The target is acyl carrier protein from Streptomyces.

Target sequence: MTKGQPGGSSGRAAGEEQGTMAGAVYEKLVKILDETFGVEVEMIRAEATLSALELDSLAVAELAAMVQDEFGIKMSSADVGKGSTLAEVAAVIDAKMMSVAVAGS

Starting antibody Fv, numbered sequentially along each chain: VH: EVKLEESGGGLVQPGGSMKLSCVASGIKLSRHIASWVRQSPEKGLEWVAEIKRKKQGGATHYAASVKGRFTISRDDSKSSVYLQMNNLRPEDTGIYYCTTPKHPFGRLEYWGQGTSLTVSS VL: DIVLTQSPASLAVSLGQRATISCRASESLEKYGFSLLNWFQQRPGQPPKLLIYAASELQSGVPARFSGSGSGTDFSLNIHPMEEDDTAMYFCQQGLSYPFTFGGGTKLEIK

Predicted starting complex, target first:
């Protein structure tokens, strides 16, 4: 007798829900920091500031430009700084993506 | 304290080959782009080659004057950067500096003391 | 290739006075709201040392008497007050595109 295999549509529907936009945004931020900026993955935490990750003003500006291109939003120096945490950056991105969606309707 | 130590320079005849090495300490080389910059009285400072981080695919870029003759490489496990130089010309004469910008845009934050290369008959 | 033209080629400045070195780029160095122009100091027998990046950002550990200004194609390095240890060659470098070219250098000395 094989182990029962749940295949109900209710289980599939719950399993298809991805993380929030904040979760997906955060994951992309982590990838950018690791691959483009050379930040140690162990140092990358939601509560870390960009300055704690050793990003200077130029690096922060490049990060903002990459985020702008990746998510199709506008980023300015008022939106992200060396004192921003990754959680705050993700939240700003989420808020801007919600605004673009409403405005584009 | 960050230290970059170049070696492998010397006297070589035109058409010859030479391999430069750079050993980094006080930083984790794998987090850095690595570059070579050379200096001569005639041409001043001249960017030569760059190798991206392995996590960025390790892409290389070269000055036109050395493309096809020079090869930059890295071995992060040995904290080392190399410059293989083939078919050397007198105009390749100069002091060769290893540099390791941590962030993008050619921000050459760390420099070695340089190793001298002379290409002469 | 982006050509960087420094002027003057040589400059003598009295102790305590202001030294100003110019760098002009053959095309705009603007990206991400920054001008990607760096300044280096090279004392005799030493490698270059980064002073200023992104036209006006002071590198860590560099004295505040060094400052950079300008945008687009026209840039300046200022040293005020001039000190004996500032006798050196100074180079600008662009960080916008390969190959990352340098200016021809400016020799600065005490008058």
């Amino acid at each position: 007798m094989t182990k029962g295999q749940p295949g109900g549509s209710s289980g599939r529907a719950a399993g298809e829900e991805q993380g929030t936009m904040a979760g997906a945004v955060y994951e992309k931020l982590v990838k950018i920091l690791d691959e483009t900026f050379g930040v140690e993955v162990e140092m990358i935490r939601a509560e870390a500031t960009l300055s704690a990750l050793e990003l200077d003003s130029l690096a922060v500006a490049e990060l903002a430009a990459m985020v702008q291109d990746e998510f199709g939003i506008k980023m300015s120096s008022a939106d992200v700084g060396k004192g921003s945490t990754l959680a705050e950056v993700a939240a700003v991105i989420d808020a801007k993506m919600m605004s673009v969606a409403v405005a584009g309707s | 304290e960050v230290k970059l130590e170049e070696s492998g320079g010397g006297l070589v005849q035109p058409g010859g080959s030479m391999k430069l090495s750079c050993v980094a300490s006080g930083i984790k080389l794998s987090r850095h782009i690595a570059s070579w910059v050379r200096q001569s009285p005639e041409k001043g400072l001249e960017w030569v080659a760059e190798i991206k981080r392995k996590k960025q695919g390790g892409a290389t870029h070269y000055a036109a004057s050395v493309k096809g003759r020079f090869t930059i490489s890295r071995d992060d496990s040995k904290s080392s950067v190399y410059l293989q130089m083939n078919n050397l010309r007198p105009e390749d004469t100069g002091i060769y500096y290893c540099t390791t910008p941590k962030h993008p845009f050619g921000r050459l934050e760390y420099w070695g003391q340089g190793t001298s290369l002379t290409v002469s008959s | 290739d982006i050509v960087l033209t420094q002027s003057p080629a040589s400059l003598a400045v009295s102790l305590g006075q202001r030294a100003t070195i110019s760098c002009r780029a053959s095309e705009s160095l603007e990206k991400y709201g920054f001008s990607l122009l760096n300044w280096f100091q090279q004392r005799p027998g030493q490698p270059p040392k980064l002073l200023i990046y992104a036209a006006s950002e002071l590198q860590s550990g560099v004295p505040a008497r060094f400052s950079g200004s300008g945008s687009g194609t026209d840039f300046s390095l200022n040293i005020h007050p001039m000190e004996e240890d500032d006798t050196a060659m100074y180079f600008c470098q662009q960080g916008l595109s390969y190959p990352f070219t340098f200016g021809g250098g400016t020799k600065l000395e005490i008058k």

Every structure and binding outcome here comes from prediction, and none has been measured.

The first mutant pairs heavy-chain K55N and Q56I in CDR-H2. In the starting design, K55 forms a salt bridge with target D34, and Q56 rests against target T36. The pair is predicted to destabilize the complex severely, and the starting design stays. No reliable pose emerges. Losing the positive charge beside D34 is a plausible cause, though the two mutations cannot be separated.

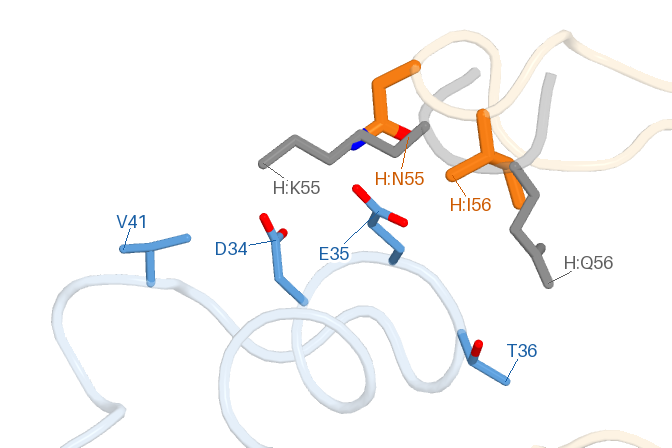
Heavy-chain K55N and Q56I laid onto the earlier pose, with old side chains gray, new ones orange and target D34, E35, T36 and V41 blue. Dashes in these pictures mark polar contacts in a single prediction; the text follows the consensus of the predictions, so the two can differ.

Heavy-chain K28L replaces a lysine that pairs with target E40, and heavy-chain R53A an arginine that hydrogen-bonds to the backbone of target T36 and lies against F37 and G38. Together they strongly disfavor predicted binding and are dropped. The mutant cannot be placed with confidence, perhaps because it offers two fewer positive charges to an acidic surface.

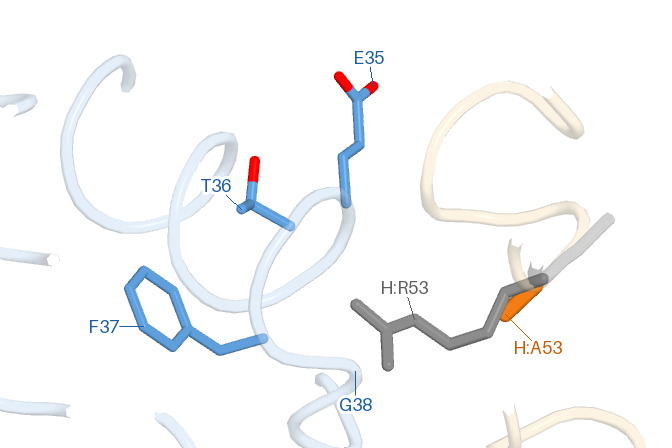
Heavy-chain R53A beside target E35, T36, F37 and G38.

Light-chain F34H changes a CDR-L1 ring that sits against target S57, L58 and A61. Given this mutation, the model expects improved binding, and the mutant becomes the best design so far. The histidine keeps S57 and L58 but leaves A61. Elsewhere, heavy-chain R31 gains a hydrogen bond to the backbone of target D34, while heavy-chain R53 loses target F37. A smaller, more polar ring may suit the neighboring serine or let the interface settle differently.

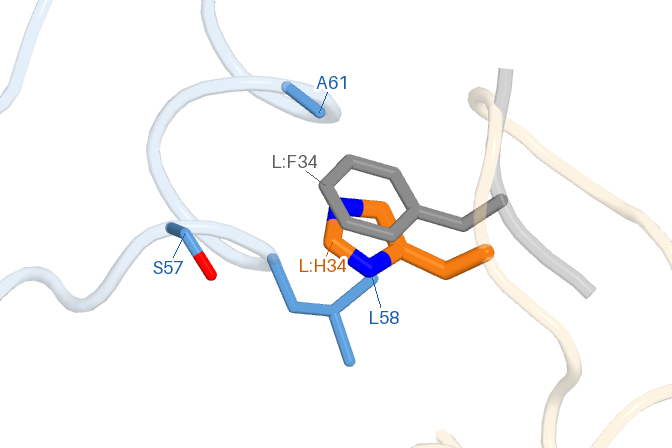
Light-chain F34H beside target S57, L58 and A61.

Heavy-chain R53Y and F105I alter the arginine at target T36 and G38 and a CDR-H3 phenylalanine that leans on target L58 and E62. The modelled outcome is a less stable complex, so neither is kept. Y53 retains the backbone hydrogen bond and covers T36, F37 and G38, I105 keeps both partners, and heavy-chain P104 gains contact with T36 and E62. These contacts do not explain the decline.

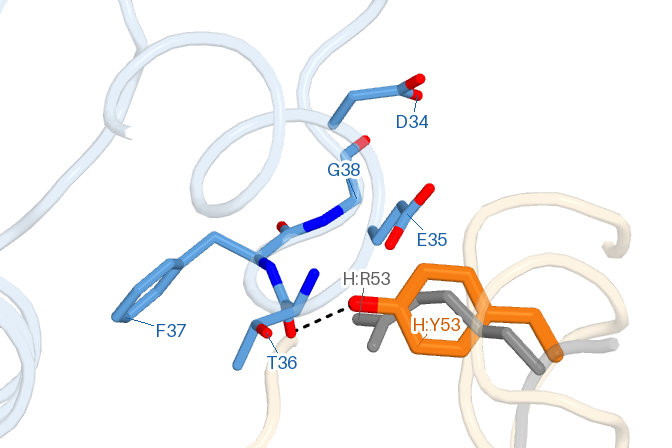
Heavy-chain R53Y beside target D34 through G38.

Heavy-chain K28R comes with light-chain L36Q and A54G. K28 pairs with target E40, while L36 presses on target L58 and A54 only grazes it. The combination heavily disfavors computed binding and is discarded. There is no dependable pose to inspect. Arginine preserves the charge, so a polar glutamine beside the hydrophobic L58 is a reasonable suspect, but it is not tested alone.

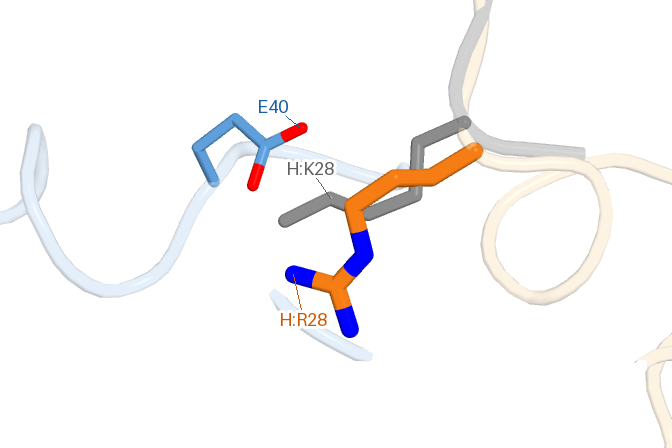
Heavy-chain K28R laid onto the earlier pose, beside target E40.

Heavy-chain K55I and R107N replace residues that form salt bridges with target D34 and D56, respectively, and light-chain Y53N replaces a framework tyrosine hydrogen-bonded to that same D56. The model expects greatly diminished binding, and the best design so far stands. The mutant's placement is uncertain. Taking the charged partners from two separate aspartates probably removes anchors on both sides of the site.

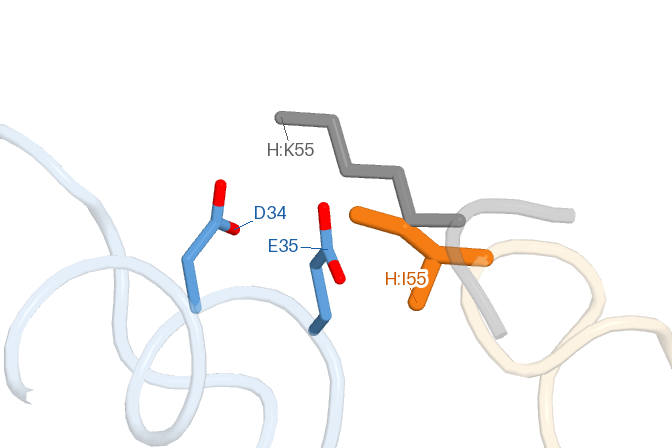
Heavy-chain K55I beside target D34 and E35.

The next mutant carries heavy-chain G58S, P101N and F105P. Of the old residues, only F105 consistently meets the target, at L58 and E62. The set is predicted to stabilize the complex, and all three are carried forward. None of the new residues holds a lasting contact. However, heavy-chain R31 gains hydrogen bonds to the backbone of target G38 and V39, as does heavy-chain H103 to that of T36. R31 gives up a salt bridge with target E40, and heavy-chain Q56 eases away from target E35 and T36. Moving a proline within CDR-H3 may reshape the loop and reposition its neighbors, though no single mutation can be credited.

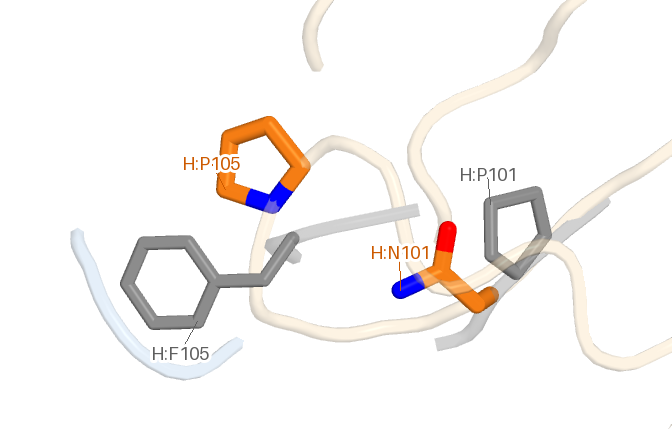
Heavy-chain F105P and P101N, with the old binder laid onto the new pose and no target residue close enough to draw.

Heavy-chain R53I and K55P are combined with light-chain Y32I. R53 now bonds to the backbone of target E35 and T36, K55 pairs with target D34, and Y32 spans target L58, A61, E62 and A65. These mutations disfavor predicted binding and are not kept. I53 touches T36 without the hydrogen bonds, P55 touches E35, and I32 reaches only A65. Light-chain K31 gains a salt bridge with E62, which apparently cannot offset the lost polar bonds and helix coverage.

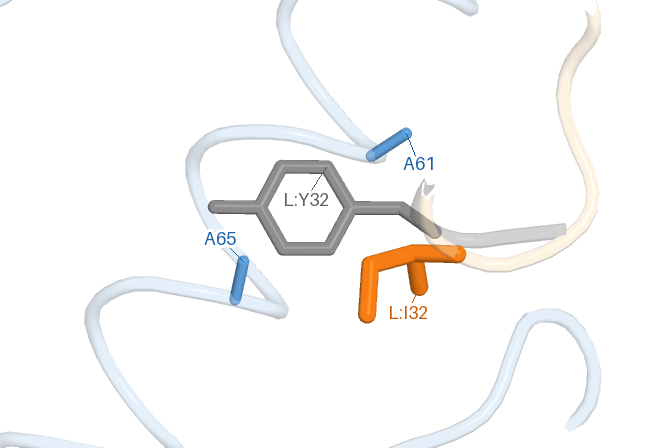
Light-chain Y32I beside target A61 and A65, with the old binder laid onto the new pose.

Heavy-chain Q56N joins light-chain Y32H and E57Y. Y32 covers the target helix from L58 to A65, whereas Q56 only brushes target E35 and T36, and E57 skims target S57. Expected binding is sharply diminished, and the mutant is set aside. Y57 settles against S57 and N56 stays marginal, but H32 keeps only A65, and heavy-chain R31 and H103 lose hydrogen bonds to the target backbone. The smaller ring may cover too little of the helix.

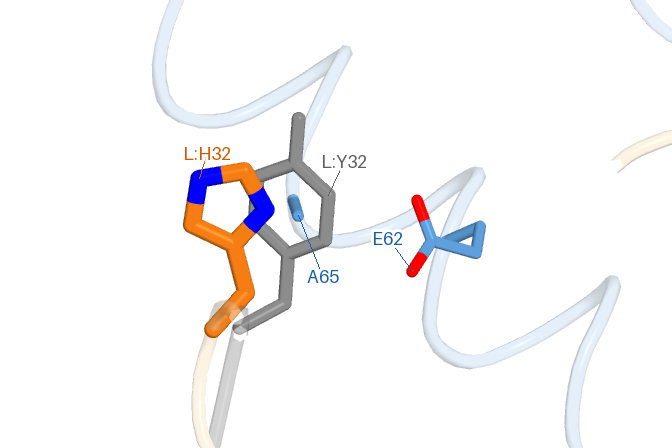
Light-chain Y32H beside target E62 and A65, with the old binder laid onto the new pose.

Heavy-chain H32Q in CDR-H1 and light-chain Q59A in CDR-L2 change residues with no persistent target contact. The computed outcome is a more stable complex, making this the best design so far. Neither new residue engages the target, so the contacts leave the gain unexplained.

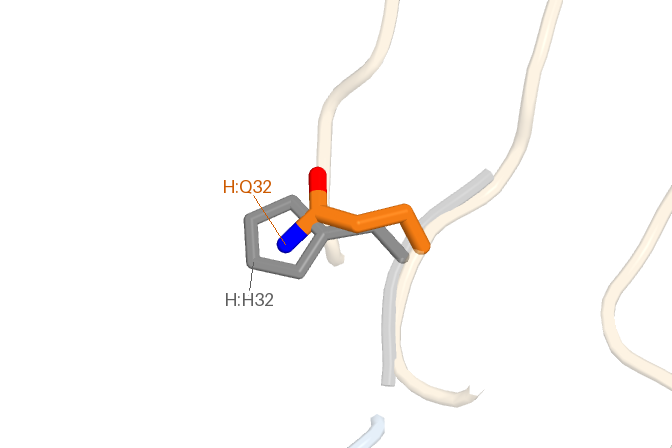
Heavy-chain H32Q, with no target residue close enough to draw.

Heavy-chain R31Y, R53G and R107T replace three arginines. R31 bonds to the backbone of target D34, G38 and V39 and forms a salt bridge with D34; R53 bonds to the backbone of target E35 and T36; R107 pairs with target D56. The set strongly disfavors modelled binding and is dropped. Y31 lies against target G38, V39 and E40 without those bonds, while G53 and T107 disengage. The combined loss of charge and hydrogen-bond donors is the likely cause.

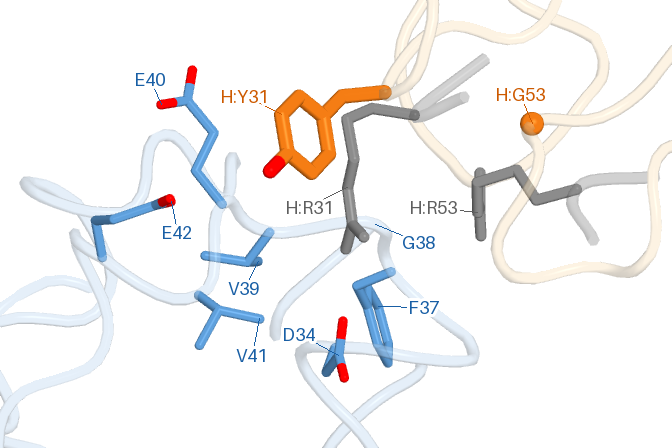
Heavy-chain R31Y and R53G beside target D34 and F37 through E42.

Light-chain E57D shortens a side chain that only skims target S57. The model expects essentially unaltered binding, and the glutamate stays. The aspartate makes no regular contact, suggesting that the original touch contributes little.

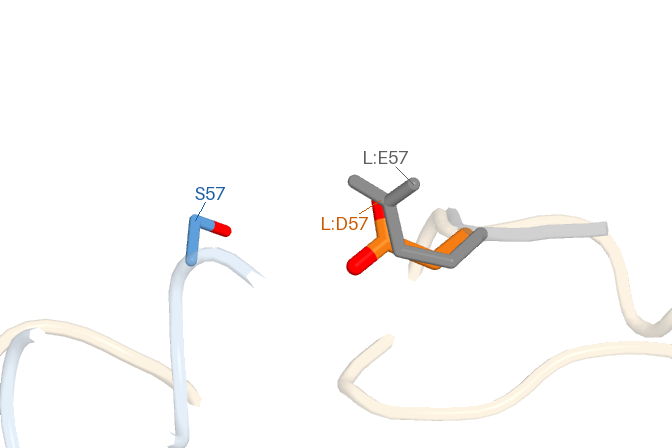
Light-chain E57D beside target S57.

Heavy-chain K54E reverses the charge of a CDR-H2 residue that does not steadily meet the target. It is predicted to leave the complex about as stable as before and is not adopted. The glutamate also stays out of contact. Positive charge seems to matter mainly where it has a direct partner.

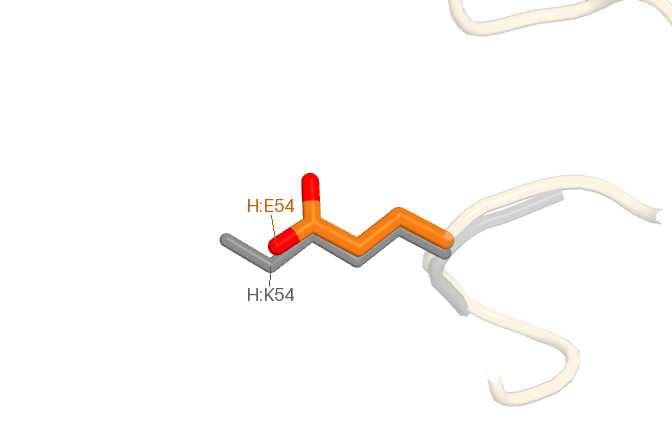
Heavy-chain K54E, with no target residue near enough to show.

Heavy-chain Q56S shrinks the residue that brushes target E35 and T36. This mutation disfavors predicted binding, so the glutamine remains. The serine actually gains a hydrogen bond to the E35 backbone, and the contacts give no reason for the setback. An added bond does not guarantee a better design.

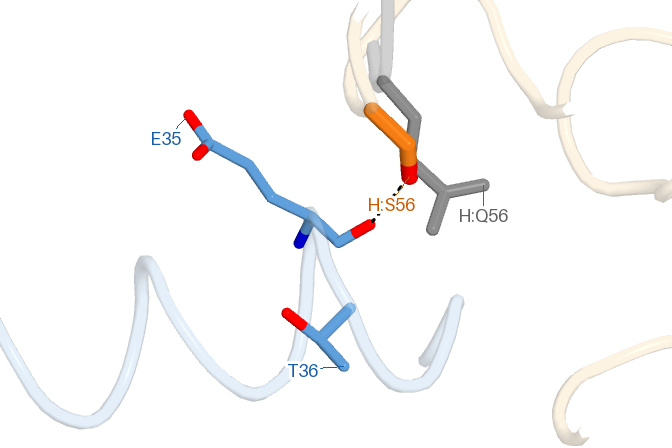
Heavy-chain Q56S beside target E35 and T36.

Heavy-chain R53Q and K55Q come with light-chain L36V. The old residues hold the target's E35 and T36 backbone, D34 and L58, respectively. Given these mutations, the model expects much weaker binding, and none is kept. Q53 preserves the backbone bonds, but Q55 trades the salt bridge for contact with E35, and V36 falls short of L58, which light-chain Y32 also loses. Reduced charge and looser packing around L58 may both contribute.

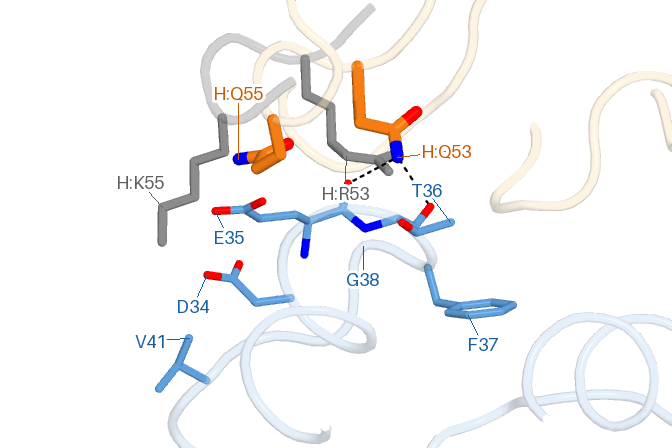
Heavy-chain R53Q and K55Q beside target D34 through G38 and V41.

Heavy-chain R31N and R107S are combined with light-chain Y53H. R31 grips target D34, G38 and V39, while R107 pairs with target D56, which Y53 now hardly reaches. The modelled outcome is a destabilized complex, and the best design so far stands. N31 hydrogen-bonds to target E40 and H53 to D56, but S107 loses contact and heavy-chain K28 loses its salt bridge with E40. Neutral hydrogen bonds appear to be an incomplete substitute for the charged pairs.

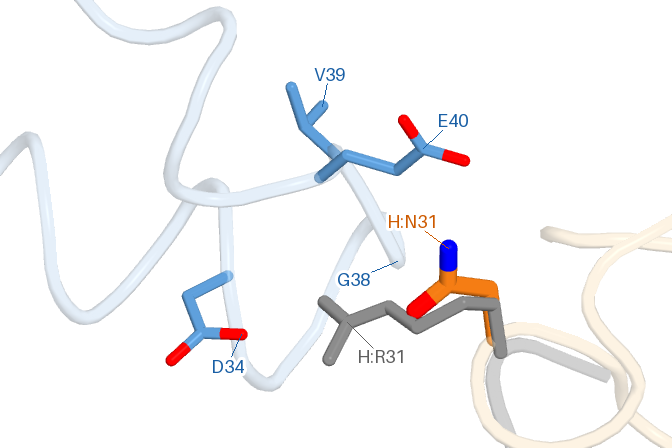
Heavy-chain R31N beside target D34, G38, V39 and E40.

Heavy-chain K102Y joins light-chain Y32N and Y53M. K102 forms a salt bridge with target E54, Y32 lies along the target helix, and Y53 grazes target D56. The combination greatly disfavors computed binding and is discarded. Y102, N32 and M53 all make only glancing contact, and heavy-chain R31 loses its bonds to the backbone of target D34 and V39. Giving up both a salt bridge and a broad aromatic contact probably accounts for the drop.

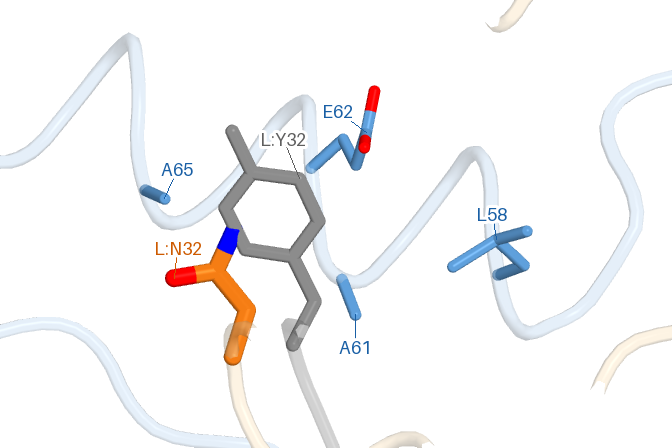
Light-chain Y32N beside target L58, A61, E62 and A65.

The best design overall carries heavy-chain H32Q, G58S, P101N and F105P with light-chain F34H and Q59A. It is predicted to bind far better than the starting design, and its interface is modelled with confidence.

Final sequence: VH: EVKLEESGGGLVQPGGSMKLSCVASGIKLSRQIASWVRQSPEKGLEWVAEIKRKKQGSATHYAASVKGRFTISRDDSKSSVYLQMNNLRPEDTGIYYCTTNKHPPGRLEYWGQGTSLTVSS VL: DIVLTQSPASLAVSLGQRATISCRASESLEKYGHSLLNWFQQRPGQPPKLLIYAASELASGVPARFSGSGSGTDFSLNIHPMEEDDTAMYFCQQGLSYPFTFGGGTKLEIK

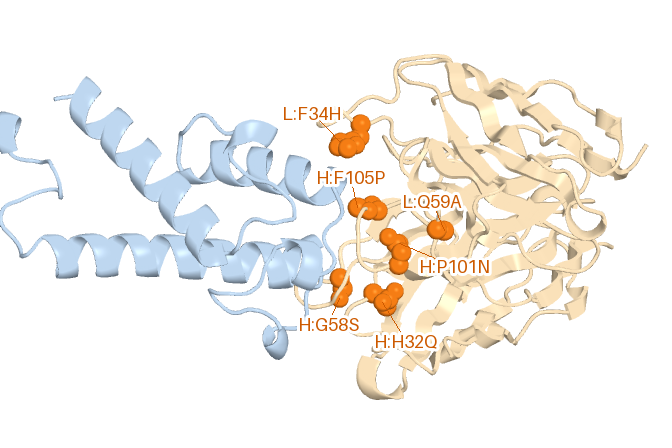
The final complex, with the target pale blue, the binder pale orange and side chains that differ from the start as orange spheres.

Against this acidic target, the predictions favor positive side chains placed directly opposite carboxylates: heavy-chain K28 at target E40 and E42, heavy-chain R31 and K55 at target D34, heavy-chain K102 at target E54, and heavy-chain R107 at target D56. They also favor hydrogen-bonding side chains along the target backbone from D34 to V39, supplied by heavy-chain R31, R53 and H103, the last of which also bonds to target E62.

On the target helix from S57 to A65, the preferred light-chain residues are a large aromatic at 32, histidine over phenylalanine at 34, and a hydrophobic side chain at 36 long enough to reach target L58. Residues outside direct contact are worth varying too, since most of the retained mutations end up there, including the relocated CDR-H3 proline.

The predictions argue against neutralizing the paired lysines and arginines, shrinking light-chain Y32 or L36, and shortening heavy-chain Q56 to serine. Only the last is tested alone, so the other warnings apply more firmly to combinations than to any single position.